# Antibody mutations against a phage integrase SAM-like domain

The target, a phage integrase SAM-like domain-containing protein from Parabacteroides (possibly one domain of it): MDEKDLVEGIREYISLLQKEGRYSSAKSYQDAMNSFIRYSGTDRIPYTYINKDTLRRYEAYLLEKGCMRNTVSTYIRRLRCIY

The starting antibody Fv: VH: QVQLQESGPGLVAPSQSLSITCTVSGFSFTFYTDNWVRQPPGKGLEWLGMINYSRSTTYNSALKSRLSISKDNSKSQVFLKMNSLHTDDTARYYCARIGIGGRYYWGQGTTVTVSS VL: DIVLTQSPASLSASVGETVTITCRASGNIYKYFAWYQQKQGKSPQLLVYYAYFLPDGVPSRFSGSGSGTQYSLKINSLQPDDFGSYYCQHRHRGQTFGGGTKLEIK

Computed backbone of the complex, before any changes:
Amino acid sequence: MDEKDLVEGIREYISLLQKEGRYSSAKSYQDAMNSFIRYSGTDRIPYTYINKDTLRRYEAYLLEKGCMRNTVSTYIRRLRCIY
Amino acid sequence: QVQLQESGPGLVAPSQSLSITCTVSGFSFTFYTDNWVRQPPGKGLEWLGMINYSRSTTYNSALKSRLSISKDNSKSQVFLKMNSLHTDDTARYYCARIGIGGRYYWGQGTTVTVSS
Amino acid sequence: DIVLTQSPASLSASVGETVTITCRASGNIYKYFAWYQQKQGKSPQLLVYYAYFLPDGVPSRFSGSGSGTQYSLKINSLQPDDFGSYYCQHRHRGQTFGGGTKLEIK
């Protein structure tokens, strides 16, 4: 099965934002995407992996790593928007 | 902790079929994809195909007509079948499991020789 | 299907040298790209995923780079343990390995 996955979805949305001239927003999504890929250890992430529990685990990881609360909130919000 | 073990026939005659079993232990993740990869002696890696946790399969397009991948979740086993063998199919055959948020896990591989 | 052209096919180098292995894709693979190391008689091991990221335990002297159709693996300050074979792989709309690079001690 060749289902579109989370990373493909985010990349498509980034392209849309760039086409609309919304470069700051596109960068914010790119940063969130890269952060989540690094956390997960893989770039093939099915949409069904993203749920309330996995986002809580990711949030805890970012806070333990020392990320600022604003950064954590932004990354979580970006992932929820695509989900 | 996670182990994959391939079991195959060793020696098979041309025109016959190959069946290899991959037995997986110590794995507890819900989402995963099992891959089959082969390596002829002294040559590179060739991806054969995969089956995911929901039994969806994808195959190497050059070999698709000869390949079948299936699994038995109750035995934690993944199966590769290849028909119409020729001597060029002589290789070490690997299974590999890739899980979301997990590490890549490879078996040791099993050698299959296709010879008359 | 996307074809990966990996070069060089073989490479001789001395301990302490820096080497670069390249892989070119026949179409855009959007960084769905990995590098593997395979030592003689062993199964392959992941070195790089998503073109740039190193799994835990992989030394920082390994680095991946690239985008679009062109990707590279750089190994700084070669160690004795680095000799073996290296394979690139894409995972965009199917999967394909490159032809491999055998890295030998000079």

The site combines helical target residues, including V7, R11, I37 and Y49, with E3 and the loop from G41 to P46. Initially, heavy-chain F31 and I100 lie against target Y49, while the light chain covers the surface around target V7, R11, I37 and D43. Numbering is sequential along each chain. Nothing here is measured in a lab: structures and outcomes alike are computed predictions.

## Light-chain R91F

Q: How does light-chain R91F, in CDR-L3, compare with the start?

A: It comes out behind in the prediction. R91 forms a salt bridge with target D43 and rests against target R44. The variant cannot be placed reliably, but phenylalanine has no charge to offer aspartate, which probably explains the setback. The start remains the running best.

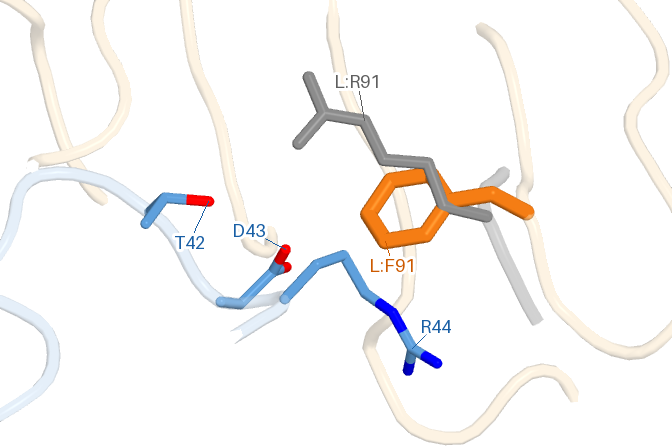
Light-chain R91F laid onto the earlier pose near target T42, D43 and R44, with the old side chain gray, the new one orange and target residues blue. Here and below, any dashes link polar atoms that lie close in one sampled model; the description keeps to bonds found in a majority of the models.

## Light-chain Y49F and Y50W

Q: What happens with light-chain Y49F in the framework and Y50W in CDR-L2?

A: The pair comes out ahead and is carried forward. F49 keeps target I37, G41 and T42 and adds R38. W50 still meets target I37 and D43, reaches V7, and hydrogen-bonds to N34 instead of R11. Light-chain Y32 now bonds to R11, and heavy-chain F31 and Y53 gain target P46. Broader nonpolar coverage may help, though neither mutation is tested alone.

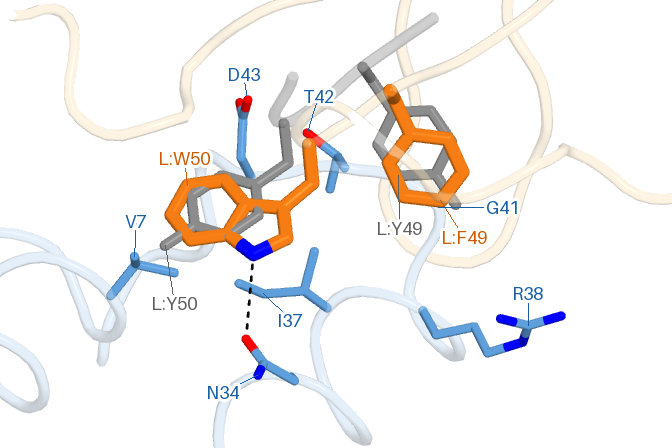
Light-chain Y49F and Y50W with target V7, N34, I37, R38 and D43.

## Heavy-chain Y104I and light-chain Y32H

Q: How does heavy-chain Y104I in CDR-H3 fare alongside light-chain Y32H in CDR-L1?

A: This variant falls far behind and is dropped. Y104 only grazes target G41, whereas Y32 lies against target V7, R11, D43 and R44 and hydrogen-bonds to R11. Histidine's smaller ring might cover that patch poorly, but with paired mutations and no dependable pose, the cause stays open.

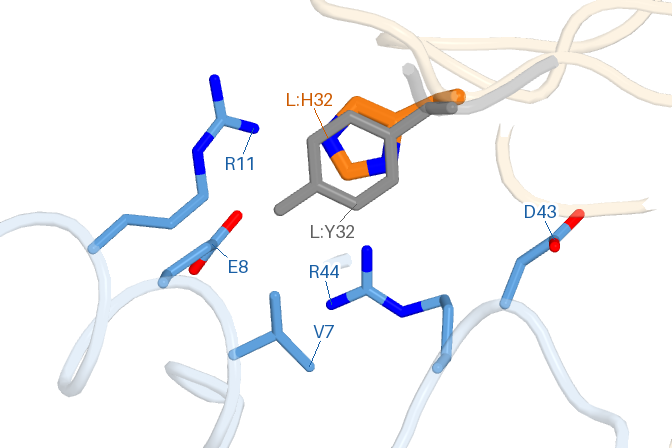
Light-chain Y32H with target V7, E8, R11, D43 and R44.

## Heavy-chain I100P

Q: What does heavy-chain I100P do in CDR-H3?

A: It puts the design far behind in the prediction, so I100 stays. Isoleucine nestles among target T42, I45, P46 and Y49, while the proline variant's placement is uncertain. Proline reaches less far and constrains the backbone, either of which could spoil that fit.

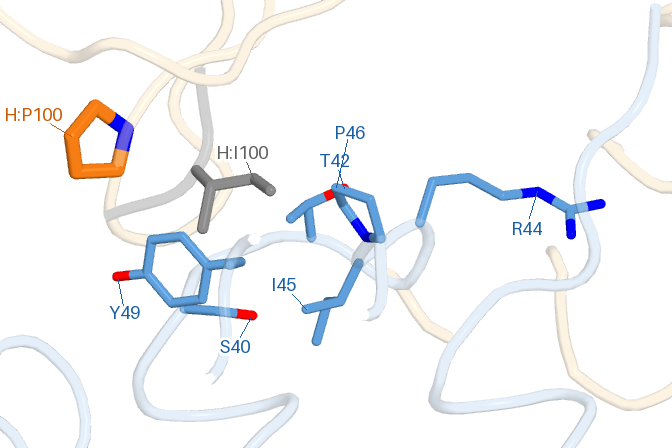
Heavy-chain I100P laid onto the earlier pose near target T42, I45, P46 and Y49.

## Heavy-chain T33D and T58S

Q: Where do heavy-chain T33D in CDR-H1 and T58S in CDR-H2 leave the design?

A: Ahead, as the new running best. T33 has no consistent partner, while D33 brushes target R44. S58 gives up threonine's faint touch on target D2, and heavy-chain I100 loses target P46. Attraction between aspartate and arginine is a plausible benefit, but the mutations' effects cannot be separated.

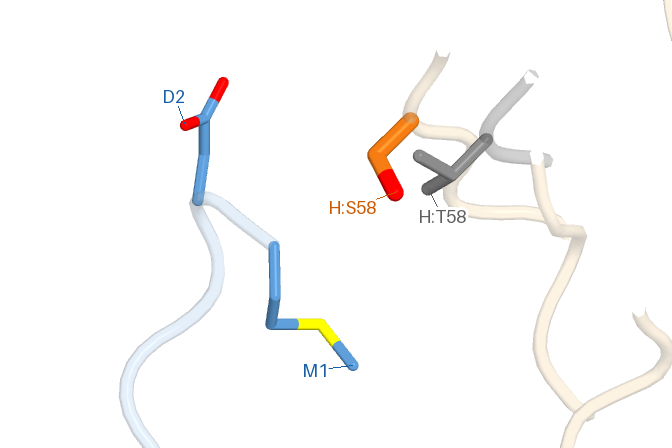
Heavy-chain T58S with target M1 and D2.

## Heavy-chain N52T

Q: Does heavy-chain N52T, in CDR-H2, help or hurt?

A: It comes out ahead in the prediction and is kept. N52 only skims target E3, whereas T52 settles against target R44, as heavy-chain D33 now does too. The compact, branched threonine may help seat the arginine beside that aspartate.

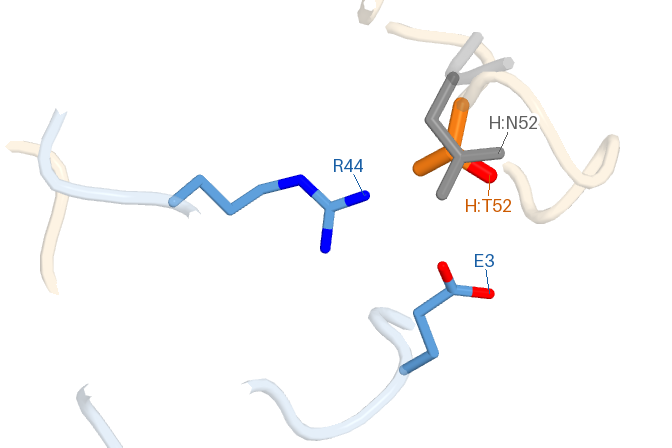
Heavy-chain N52T with target E3 and R44.

## Heavy-chain I100P in a new background

Q: How does heavy-chain I100P fare with heavy-chain D33, T52 and S58 in place?

A: It again lands far behind and is discarded. I100 now contacts target T42, I45 and Y49, and proline once more yields no trustworthy pose. The changes in the other loops apparently cannot compensate.

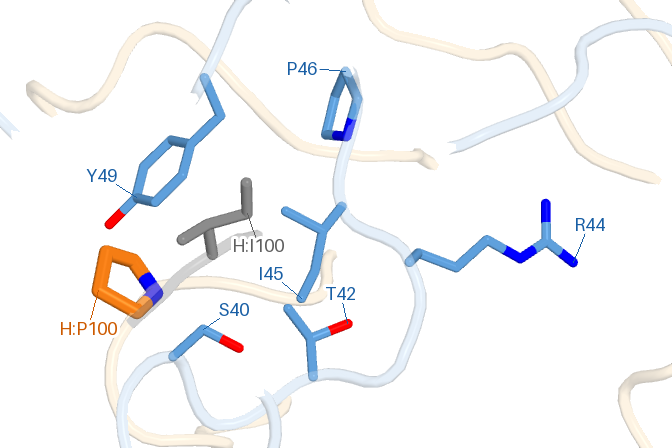
Heavy-chain I100P with target T42, I45 and Y49.

## Light-chain F53W

Q: What is the effect of light-chain F53W in CDR-L2?

A: The variant comes out behind, so F53 stays. Phenylalanine spans target N34, I37 and R38, but tryptophan retains only R38. The larger ring seems to fit this helix face less well.

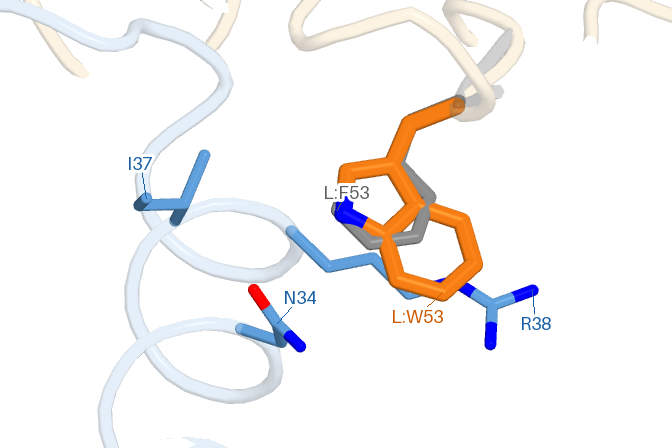
Light-chain F53W with target N34, I37 and R38.

## Heavy-chain F31N and Y53H

Q: How do heavy-chain F31N in CDR-H1 and Y53H in CDR-H2 fare together?

A: They finish far behind, and neither is kept. F31 covers target P46, T48 and Y49, while Y53 rests on P46 and hydrogen-bonds to T48. In the variant the antibody moves: H53 meets target R38, which N31 just grazes. Heavy-chain S54 loses its bond to target E3, and heavy-chain I100 loses target I45. The original rings may jointly anchor the pose.

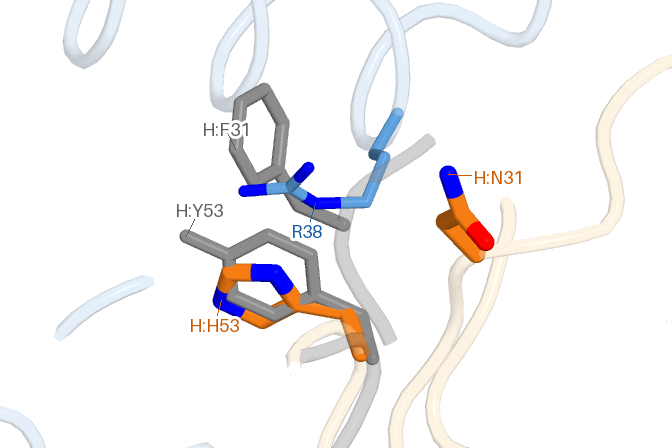
Heavy-chain F31N and Y53H near target R38, with the old binder laid onto the new pose.

## Heavy-chain T57S and I100Y

Q: What follows from heavy-chain T57S in CDR-H2 plus I100Y in CDR-H3?

A: The prediction puts the pair far behind, leaving the running best unchanged. Heavy-chain position 57 brushes target M1 either way. Y100 keeps target Y49 but loses T42 and I45. Tyrosine may be too bulky for the space isoleucine fills, although T57S could also contribute.

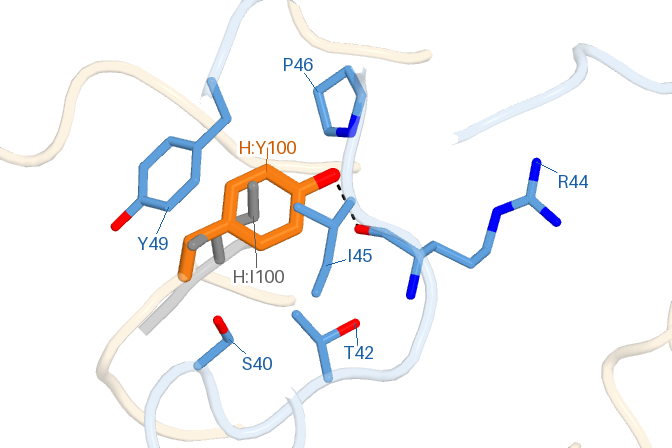
Heavy-chain I100Y with target T42, I45 and Y49.

## Heavy-chain F31N

Q: What does heavy-chain F31N do alone?

A: It comes out far behind, so F31 remains. Asparagine holds on to target P46 but gives up T48 and Y49. This mutation is enough for a large setback without Y53H, probably because a small polar amide cannot replace a broad nonpolar ring.

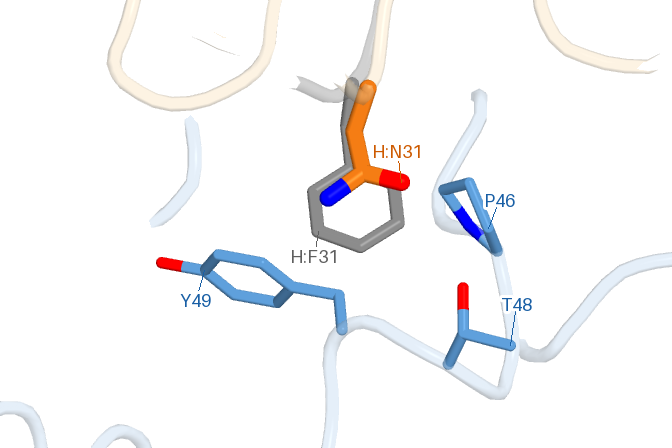
Heavy-chain F31N with target P46, T48 and Y49.

## Heavy-chain Y53H and I98L

Q: How does heavy-chain Y53H fare when paired with I98L in CDR-H3?

A: The variant ends up far behind and is set aside. H53 still rests on target P46 but lacks tyrosine's hydrogen bond to target T48. L98 makes fuller contact with target T42 than I98 does, yet heavy-chain G102 loses its backbone bond to target S40. Either lost bond could matter.

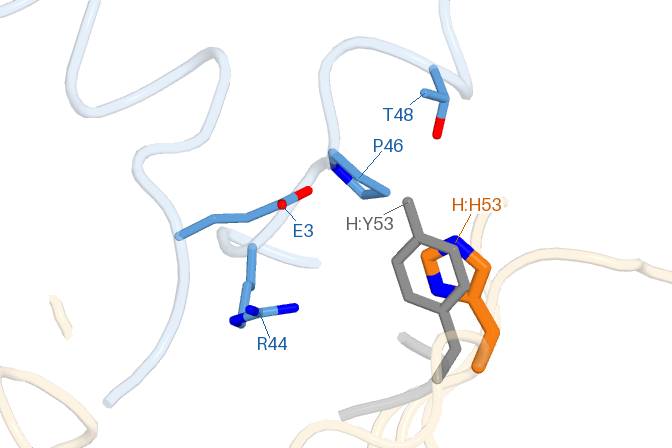
Heavy-chain Y53H with target E3, R44, P46 and T48.

## Heavy-chain S54N and Y104N

Q: What happens with heavy-chain S54N in CDR-H2 and Y104N in CDR-H3?

A: Together they fall far behind and are dropped. S54 hydrogen-bonds to target E3, whereas N54 meets target P46 and bonds to T48. Y104 bonds to the backbone of target G41, but N104 has no lasting partner.

The antibody also repositions. Heavy-chain F31 trades target T48 for S40, and heavy-chain M50 meets target R44. Heavy-chain D33 loses its packing and salt bridge with R44, bonding to target T42 instead. The new contacts apparently do not repay the losses.

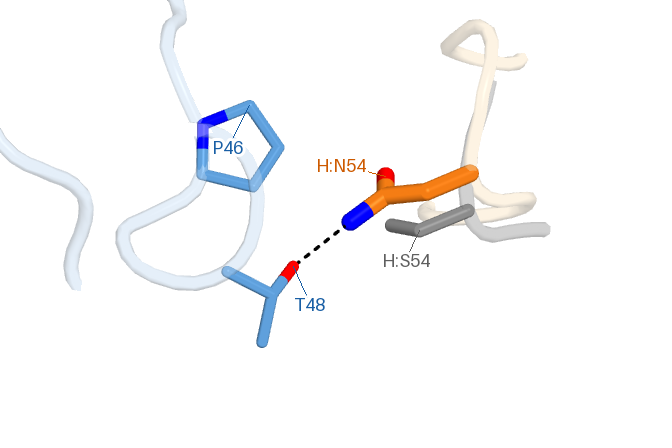
Heavy-chain S54N near target P46 and T48, with the old binder laid onto the new pose.

## Heavy-chain F31Y and I100P

Q: Where does heavy-chain F31Y combined with I100P land?

A: Far behind the running best, which stands. The original residues together cover target T42, I45, P46, T48 and Y49, and the variant has no reliable placement. Proline's earlier results make it the likely cause, leaving the effect of F31Y unknown.

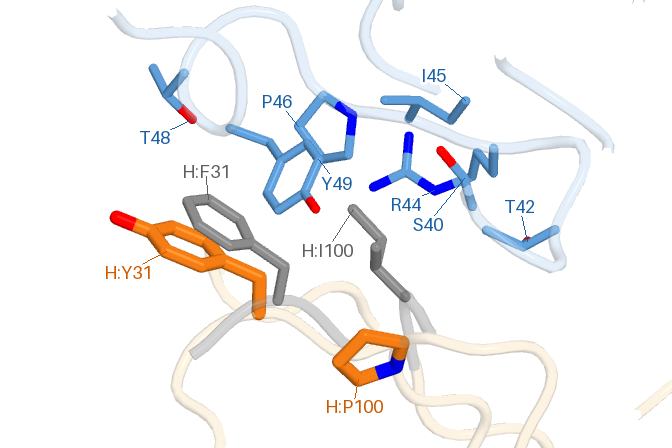
Heavy-chain F31Y and I100P laid onto the earlier pose near target T42, I45, P46, T48 and Y49.

## Light-chain F49N

Q: How does the framework mutation light-chain F49N fare?

A: It comes out far behind in the prediction, and F49 is retained. The ring lies across target I37, R38 and G41, while the variant's pose is unresolved. Asparagine probably lacks the nonpolar surface that either tyrosine or phenylalanine supplies here.

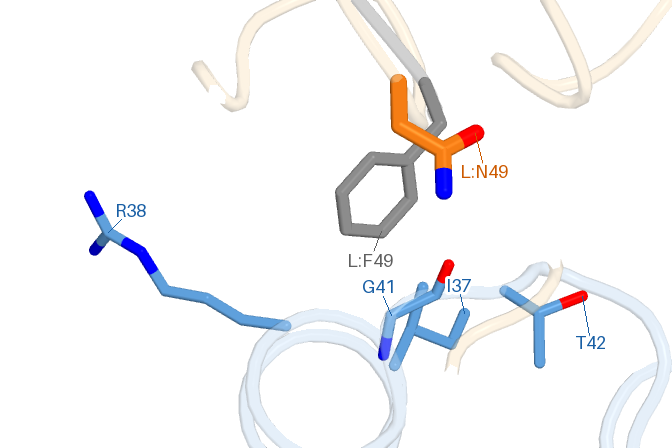
Light-chain F49N laid onto the earlier pose near target I37, R38, G41 and T42.

## Light-chain Y52S

Q: What is the effect of light-chain Y52S in CDR-L2?

A: It comes out ahead and becomes the running best. Neither the bulky tyrosine nor the small serine touches the target consistently, so the contacts do not explain the gain.

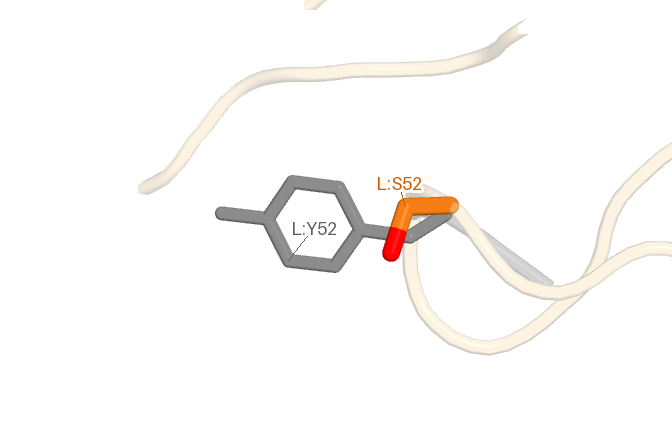
Light-chain Y52S, with no target residue close enough to be drawn.

## The resulting design

The overall best comes out far ahead of the start, with a confidently predicted interface. It carries heavy-chain T33D, N52T and T58S, and light-chain Y49F, Y50W and Y52S.

Its sequence: VH: QVQLQESGPGLVAPSQSLSITCTVSGFSFTFYDDNWVRQPPGKGLEWLGMITYSRSTSYNSALKSRLSISKDNSKSQVFLKMNSLHTDDTARYYCARIGIGGRYYWGQGTTVTVSS VL: DIVLTQSPASLSASVGETVTITCRASGNIYKYFAWYQQKQGKSPQLLVFWASFLPDGVPSRFSGSGSGTQYSLKINSLQPDDFGSYYCQHRHRGQTFGGGTKLEIK

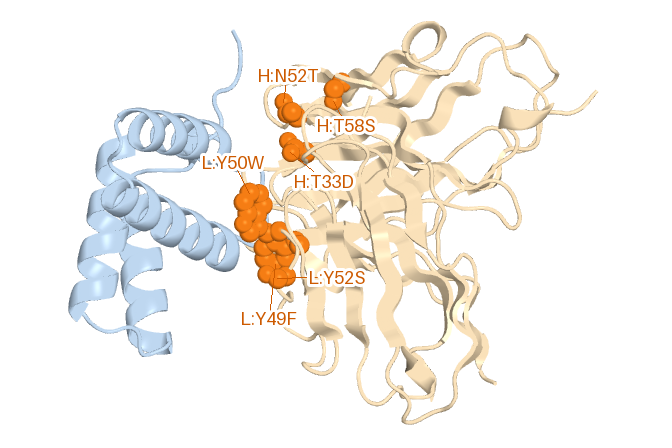
The whole final complex, with the target pale blue, the binder pale orange and side chains that differ from the start as orange spheres.

## What this target wants from a binder

The predictions favor fitted hydrophobic side chains on two patches. Aromatic light-chain F49, W50 and F53 surround target I37, with W50 also bonding to target N34. Heavy-chain F31 and Y53 lay rings around target P46 and T48, while branched heavy-chain I100 fits against target T42, I45 and Y49. Light-chain Y30 and Y32 add aromatic cover over target R11.

They also favor opposite charges at the target's loop: light-chain R91 for D43, and heavy-chain D33 for R44. In the final model, hydroxyl-bearing heavy-chain T52, Y53 and S54 hydrogen-bond to target E3. Heavy-chain G101 and G102 bond to the target backbone at S40, and heavy-chain Y104 does so at G41.

The predictions argue against asparagine at heavy-chain 31 or light-chain 49, proline at heavy-chain 100, and swapping the charge of light-chain R91 for phenylalanine. Extra bulk also needs care: tryptophan at light-chain 53 and, in a paired variant, tyrosine at heavy-chain 100 both reach less of the target than the smaller residues they replace.